# Designing a minibinder against a cyanobacterial DUF4145 protein

The target is a DUF4145 domain-containing protein from Cyanophyceae, and the sequence shown may be one domain of it.

Target sequence: MTQGQHPVERMDYHLDGITEAELLVLKTHLLIEKALFTAVQRRLPNPYFLQKAKPGFAQLLSLAKAFFYKEGQEEIWEAIQALNAIRNRLAHELEPGDMKSELRKMSCVTHLPDDFSLEHPSALSVLNHVAGFLIGFASSLST

The site is largely helical. It includes a mostly nonpolar surface around Gly132, Phe133 and Gly136, and an acidic patch at Asp12 and Asp16. An 80-residue minibinder meets it with its second and third helices.

Starting binder: SEEIMEKLKEILKKIKERASDLNPETFKEVSKELFELSQEFEEVAEESDPDDEEAKEMAELIRELRELFFKYAIKIFSNN

The two are predicted to dock like this:
Amino acid sequence: MTQGQHPVERMDYHLDGITEAELLVLKTHLLIEKALFTAVQRRLPNPYFLQKAKPGFAQLLSLAKAFFYKEGQEEIWEAIQALNAIRNRLAHELEPGDMKSELRKMSCVTHLPDDFSLEHPSALSVLNHVAGFLIGFASSLST
Amino acid sequence: SEEIMEKLKEILKKIKERASDLNPETFKEVSKELFELSQEFEEVAEESDPDDEEAKEMAELIRELRELFFKYAIKIFSNN
């Protein structure tokens, strides 16, 4: 079975069975990056040059906002930015701390326990809800 | 035990019933309730020292809720 051609099937293929919160963050970040790239390249007259530029996530996010930002969605875009910040700390720091501010911004669509962290007993549930919403939002930009 | 499994089934039922109420006006309230119900499910299963069957049901719940949030986001934002 291939990994699926629809965005929801691709999300499930990559996120099913993950039992570690940090891995879930890293995979969610990759799925959002690919969805943003797809949305942006579809809006460009010459998408080849975007592919050649190989933009980093923050640059790609800025480009996506330039095409798709709508008033009233600031918290969602800030959530994606916070996800990128969390992913960068996880990728570059052995001991990134609790990251409470970033996690609260990333989780704009759900309620968090006051003591939430990636080690919290509910971390996988929260992160899966957030991943579904944010990947869905990013994927919606191509529809 | 059977008592624990009945609690888990009841929580799953509540989750599926509440999820049907998702719409733009209820989104924040319903998502909070779905999160709280999933936490209750996890607490009940963890207190039971979950066996393989309970762990499988938790994983399926997590996937179903992730898909629900994905589909909801698509529904709200696809025409923009």
């Amino acid at each position: 079975m291939t990994q699926g051609q629809h965005p929801v099937e691709r999300m499930d293929y990559h996120l099913d069975g993950i039992t570690e919160a940090e891995l879930l963050v890293l995979k969610t970040h990759l799925l959002i990056e690919k969805a943003l790239f797809t949305a942006v390249q579809r809006r460009l007259p010459n998408p080849y040059f975007l592919q050649k530029a190989k933009p980093g996530f923050a640059q790609l996010l800025s480009l996506a906002k330039a095409f798709f930002y709508k008033e009233g969605q600031e918290e969602i875009w800030e959530a994606i930015q916070a996800l990128n910040a969390i992913r960068n700390r996880l990728a570059h720091e052995l001991e990134p701390g609790d990251m409470k501010s970033e996690l609260r911004k990333m989780s704009c669509v759900t309620h968090l326990p006051d003591d939430f962290s990636l080690e919290h007993p509910s971390a996988l549930s929260v992160l899966n809800h957030v991943a579904g919403f944010l990947i869905g939002f990013a994927s919606s930009l191509s529809t | 035990s059977e008592e624990i499994m009945e609690k888990l089934k009841e929580i799953l039922k509540k989750i599926k019933e509440r999820a049907s109420d998702l719409n733009p006006e209820t989104f924040k309230e319903v998502s909070k309730e779905l999160f709280e119900l999933s936490q209750e499910f996890e607490e009940v299963a963890e207190e039971s020292d979950p066996d393989d069957e309970e762990a499988k049901e938790m994983a399926e719940l997590i996937r179903e809720l992730r898909e629900l949030f994905f589909k909801y986001a698509i529904k709200i934002f696809s025409n923009n």

Nothing here has been tested experimentally: every structure and outcome is a model's prediction. Each step alters the current lead, the best design so far, and is compared with it.

## Step 1

In the binder's second helix, Phe35 rests against the target's His111, Pro113, Ser122 and Val126. What does Phe35Leu do to predicted binding?

It strengthens it, and the variant becomes the current lead. Leucine only grazes the target's Pro113, so its contacts do not explain the gain. Perhaps the smaller side chain lets the helix settle more comfortably.

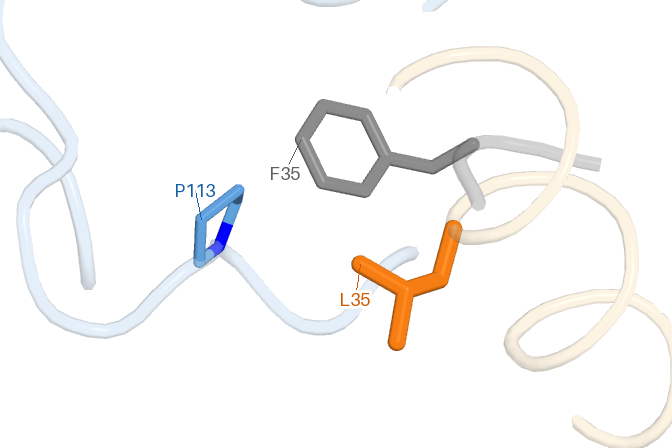
Phe35Leu near the target's Pro113, with the old binder overlaid on the new pose: old side chain gray, new one orange, target residues blue. Dashes in these pictures mark polar contacts in a single prediction; the text counts only contacts that most of the models share.

## Step 2

Phe70, in the binder's third helix, touches the target's Pro7, Val8, Met11, Gly132, Ile135, Gly136 and Ser139. How does predicted affinity respond to Phe70Val?

It falls. Valine reaches only Val8, Met11 and Gly132, probably leaving much of this hydrophobic hollow unfilled.

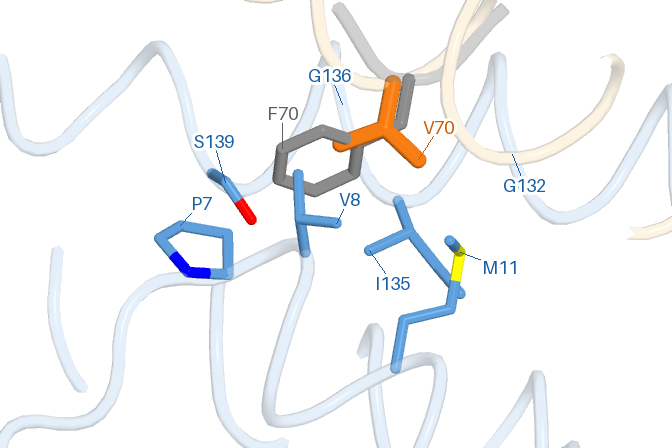
Phe70Val with target residues including Val8, Met11, Gly132 and Ile135.

## Step 3

Phe70Asn puts an amide in place of the same ring, between the target's Met11 and Ile135. Is this variant expected to bind worse?

Yes, far worse, and no reliable pose emerges. A small polar group is likely a poor match for these nonpolar surroundings.

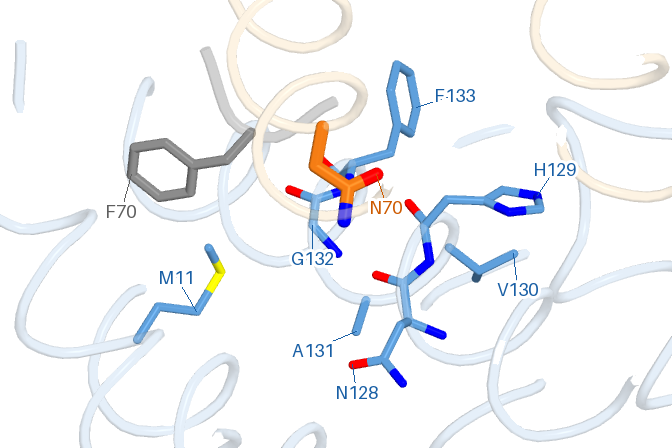
Phe70Asn overlaid on the earlier pose, near the target's Met11, Gly132 and Phe133.

## Step 4

The binder's Arg63, in the third helix, forms salt bridges with the target's Asp12 and Asp16. What does Arg63Asn do to modelled binding?

It weakens it greatly. Asparagine touches Asp16 but makes no salt bridge, suggesting that the acidic patch needs a long, positively charged partner.

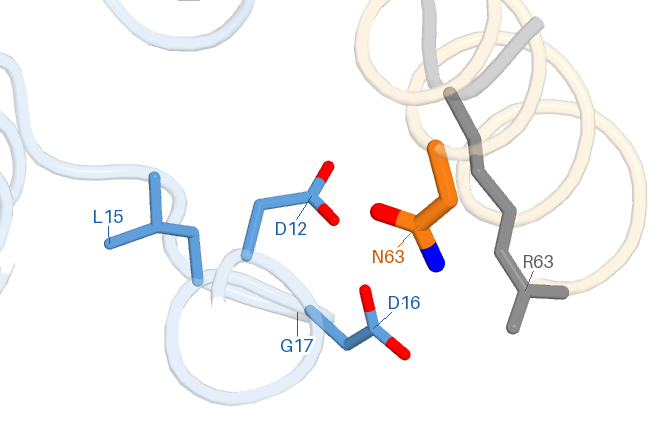
Arg63Asn beside the target's Asp12, Leu15 and Asp16.

## Step 5

The binder's Glu42, in the second helix, touches the target's Pro121. Its Ile74, in the third, lies against the target's Gly136, Ser139 and Ser140. How do Glu42Asp and Ile74Tyr together affect predicted affinity?

It rises, and both changes join Leu35 in the current lead. Asp42 hydrogen-bonds to the target's Ser125 and His129 and touches Val126. Tyr74 keeps the serine contacts and extends to the target's His6 and Thr143. Better polar pairing or broader packing could be responsible, but neither change is tried alone.

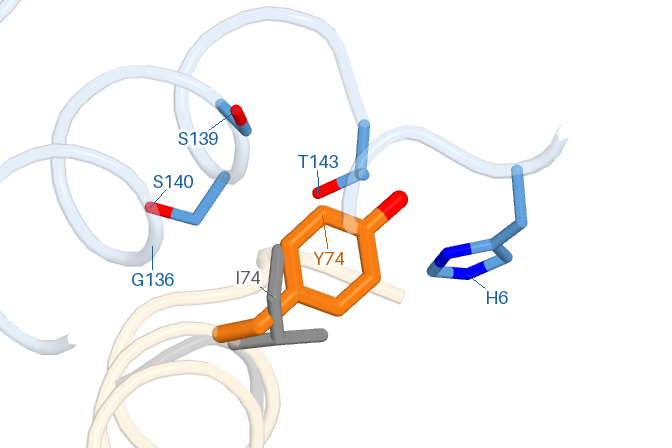
Ile74Tyr with the target's His6, Gly136, Ser139, Ser140 and Thr143.

## Step 6

The binder's Glu67, in the third helix, touches the target's Val8 and sits near the like-charged Asp12. Ser78, in the binder's tail, hydrogen-bonds to the target's Thr143. Is the variant with Glu67Arg and Ser78Gly predicted to bind worse?

Yes, worse. Arg67 gains a salt bridge with Asp12, while Gly78 loses the hydrogen bond and barely meets the target. That loss, or glycine's flexibility, may outweigh the charge pairing, though the effects cannot be separated.

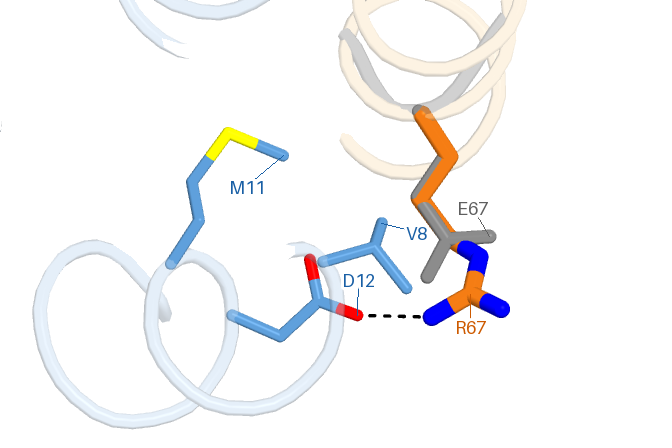
Glu67Arg near the target's Val8, Met11 and Asp12.

## Step 7

Neither Lys32, in the binder's second helix, nor Met58, in its third, makes lasting contact with the target. What do Lys32Asp and Met58Phe do to predicted binding?

They weaken it. The new residues also lack steady contacts, so the interface offers no explanation. Aspartate's low helix propensity or phenylalanine's bulk might disturb the binder's own fold.

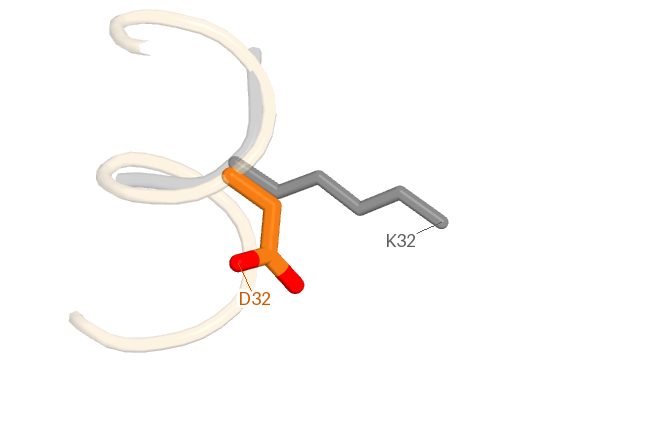
Lys32Asp, with no target residue close enough to draw.

## Step 8

The binder's Ala73, in the third helix, sits against the target's Phe133, Gly136 and Phe137. What happens to predicted affinity with Ala73Met?

It falls sharply. Methionine touches the same residues, but the binder's Leu35, Gln39 and Asp42 each lose a contact. Extra bulk in this tight spot probably shifts the binder on the site.

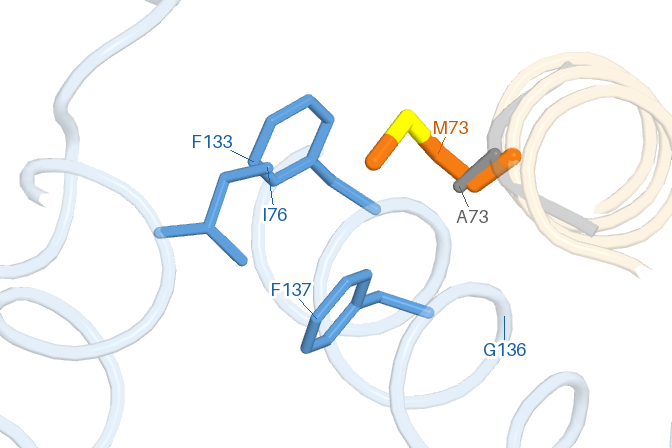
Ala73Met with the target's Ile76, Phe133, Gly136 and Phe137.

## Step 9

Ala73Pro replaces the same alanine facing the target's Gly136, and Ser78Gly removes the hydroxyl that meets the target's Thr143. Is the pair expected to bind worse?

Yes, worse. Proline retains alanine's contacts, while glycine again gives up the hydrogen bond. Ser78Gly is shared with step 6, which makes it a suspect, although proline can also strain a helix.

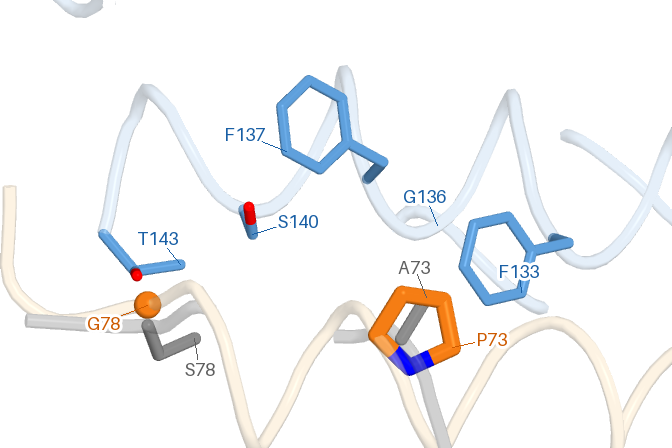
Ala73Pro and Ser78Gly near the target's Phe133, Gly136, Phe137, Ser140 and Thr143.

## Step 10

The binder's Tyr74 touches the target's His6, Ser139, Ser140 and Thr143, and Ser78 hydrogen-bonds to that threonine. What do Tyr74Phe and Ser78Phe do to modelled binding?

They weaken it greatly, leaving no dependable pose. Both hydroxyls disappear from a polar edge of the site, and a bulky ring arrives in the tail. Either change could be responsible.

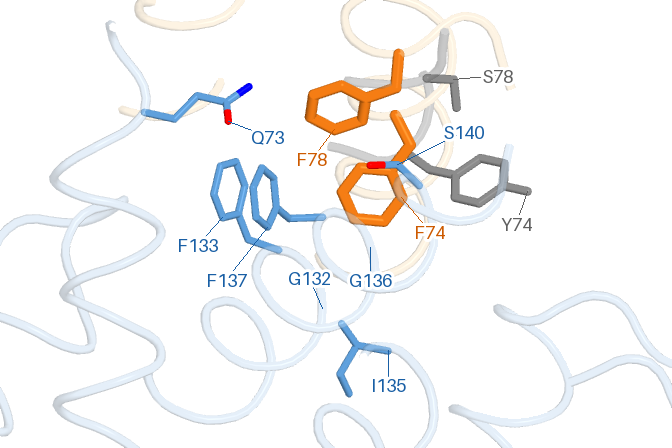
Tyr74Phe and Ser78Phe overlaid on the earlier pose, near the target's Gly136, Phe137 and Ser140.

## Step 11

Tyr72, in the binder's third helix, leans on the target's Phe133. How does predicted affinity respond to Tyr72His?

It falls. Histidine still touches Phe133, though the binder's Tyr74 loses the target's His6. The smaller, more polar ring may be a poorer partner for phenylalanine.

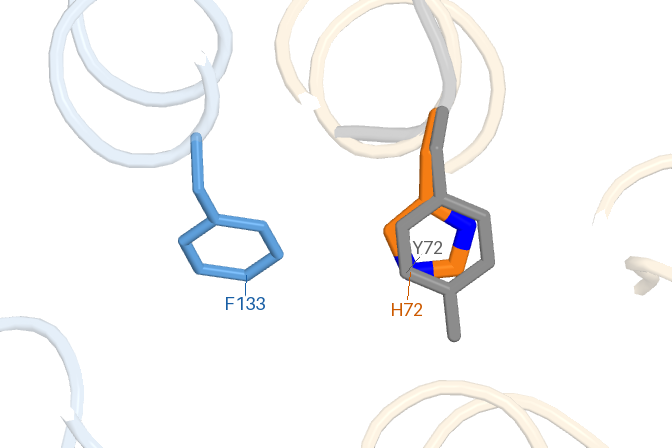
Tyr72His beside the target's Phe133.

## Step 12

The binder's Glu67 lies against the target's Val8 and Asp12. Is the Glu67Asp variant predicted to bind worse?

Yes, worse. Aspartate keeps the Val8 contact and the unfavorable charge near Asp12, but no longer packs against Asp12. The binder's Asp42 also loses its hydrogen bond to the target's His129. Shorter reach or weaker helix formation may contribute.

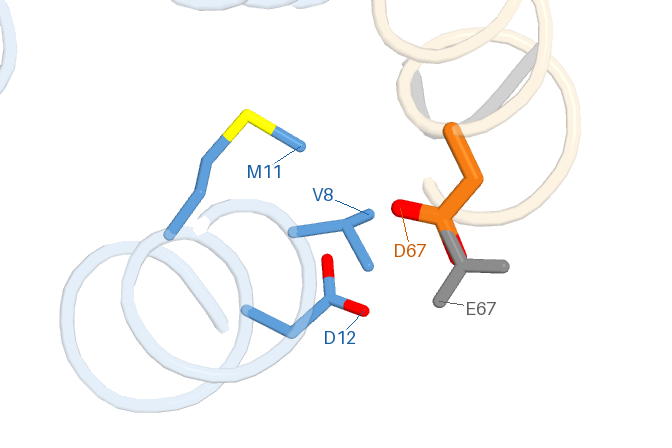
Glu67Asp with the target's Val8, Met11 and Asp12.

## Step 13

Arg66, in the binder's third helix, forms salt bridges with the target's Asp12 and Asp16, hydrogen-bonds to Asn128, and lies along Met11 and Leu15. What does Arg66Gln do to predicted binding?

It weakens it greatly. Glutamine merely touches Asn128. Arginine's charged tip and long aliphatic stem seem to suit this mixed acidic and nonpolar surface.

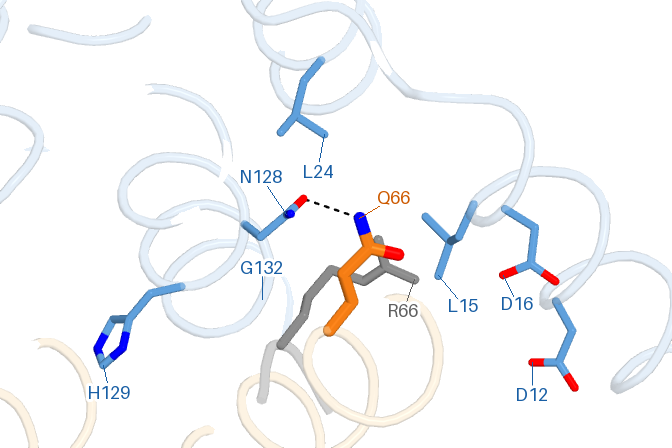
Arg66Gln near the target's Asp12, Leu15, Asp16 and Asn128.

## Step 14

Ala73Leu puts a branched side chain where the binder's alanine meets the target's Phe133, Gly136 and Phe137. What happens to predicted affinity?

It falls sharply. Leucine keeps only Phe133. As with methionine, there appears to be too little room for a longer side chain.

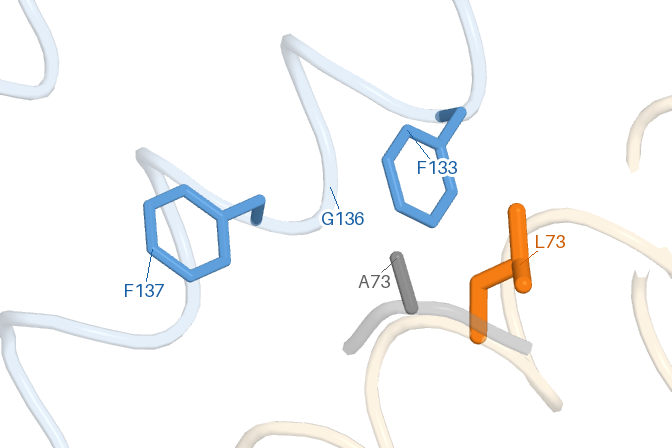
Ala73Leu with the target's Phe133, Gly136 and Phe137.

## Step 15

Arg66Ile replaces the binder arginine that links the target's Asp12, Asp16 and Asn128. Is this variant expected to bind worse?

Yes, far worse, and its placement becomes uncertain. Isoleucine offers neither charge nor side-chain hydrogen bonds. Together with glutamine, it suggests that neither hydrophobicity nor neutral polarity suffices here.

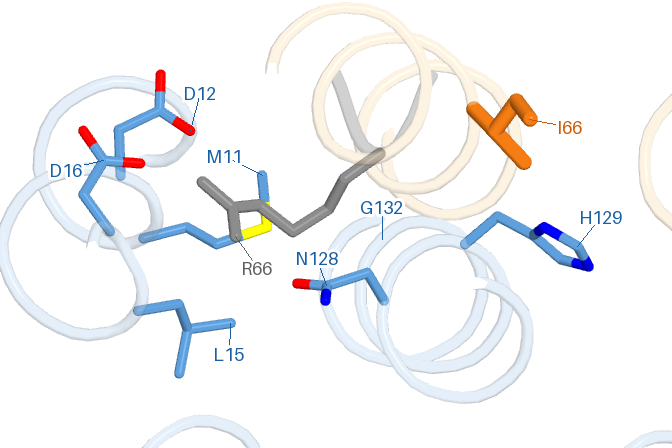
Arg66Ile overlaid on the earlier pose, near the target's Asp12, Asp16 and Asn128.

## Step 16

In the binder's third helix, Ile62 touches the target's Ser125 and Asn128, while Ala73 meets the target's Phe133, Gly136 and Phe137. What do Ile62Leu and Ala73Pro do to predicted binding?

Nothing notable: it holds steady, and the current lead stays. Leucine keeps only Ser125, and proline preserves alanine's contacts. Compact proline seems to fit where longer side chains do not. That adds to the suspicion of Ser78Gly in step 9, although Leu62 could be masking a cost.

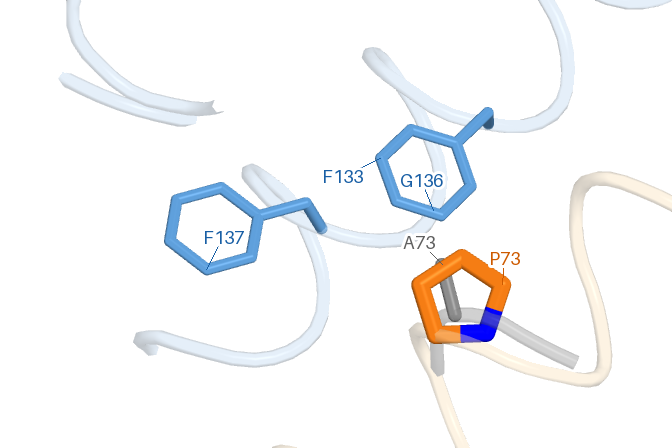
Ala73Pro against the target's Phe133, Gly136 and Phe137.

## Step 17

The binder's Phe70 spans the target's hollow from Pro7 and Met11 to Gly136 and Ser139. How does predicted affinity respond to Phe70Ile?

It falls. Isoleucine touches only the target's Asp12, Gly132 and Ile135. Like valine, it costs less than asparagine, which suggests that hydrophobicity helps but cannot replace the broad ring.

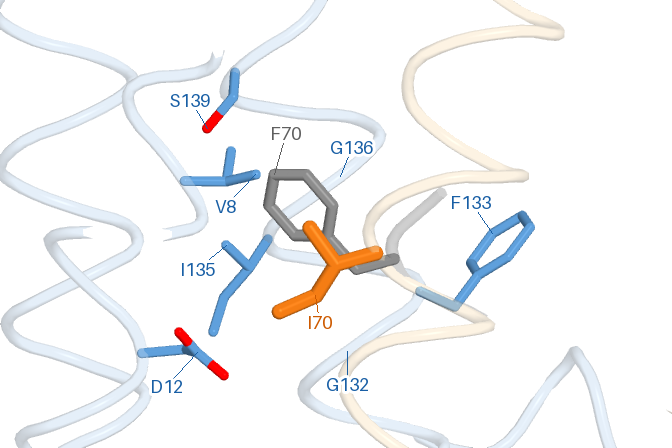
Phe70Ile with target residues including Asp12, Gly132 and Ile135.

## Step 18

Phe69, in the binder's third helix, rests on the target's His129 and Phe133. Is the Phe69Gln variant predicted to bind worse?

Yes, worse. Glutamine keeps both contacts and adds the target's Gly132, but a flexible amide probably packs less well against these rings than phenylalanine does.

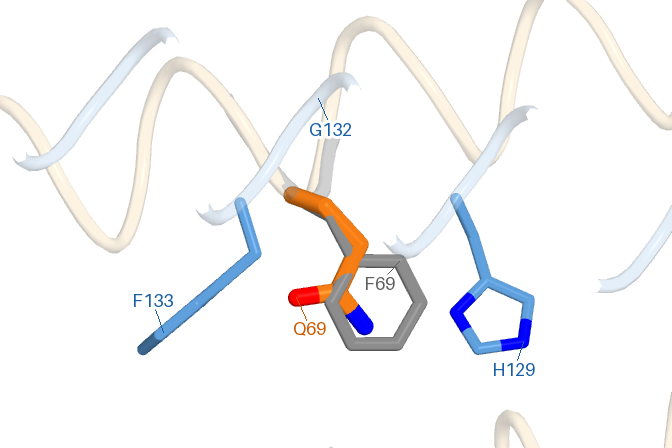
Phe69Gln beside the target's His129, Gly132 and Phe133.

## The resulting design

The best design is that of step 5, carrying Phe35Leu, Glu42Asp and Ile74Tyr. It is predicted to bind far better than the starting binder, with a confidently modelled interface.

Final binder: SEEIMEKLKEILKKIKERASDLNPETFKEVSKELLELSQEFDEVAEESDPDDEEAKEMAELIRELRELFFKYAYKIFSNN

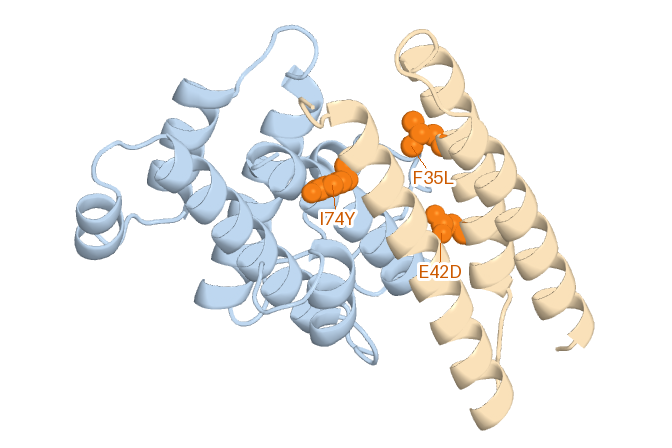
The final complex, with the target pale blue, the binder pale orange and side chains that differ from the start as orange spheres.

## What this target wants from a binder

The predictions favor an interface carried by the binder's third helix. Arg63 and Arg66 supply long, positive side chains for the target's Asp12 and Asp16. Phe70 fills the hydrophobic hollow, while Phe69 and Tyr72 set aromatic rings against the target's Phe133. The binder's Phe77 packs there too, but is never varied. Position 73 needs a compact residue such as alanine.

At the edges, the predictions favor leucine over phenylalanine at binder position 35, and Asp42 with Tyr74 as a pair. Glutamate is preferred to aspartate at 67. Ser78 seems worth keeping, though it is only changed alongside other residues.

The changes to avoid, on these predictions, are neutralizing either arginine, shrinking the aromatic residues or making them more polar, and putting a long side chain at position 73.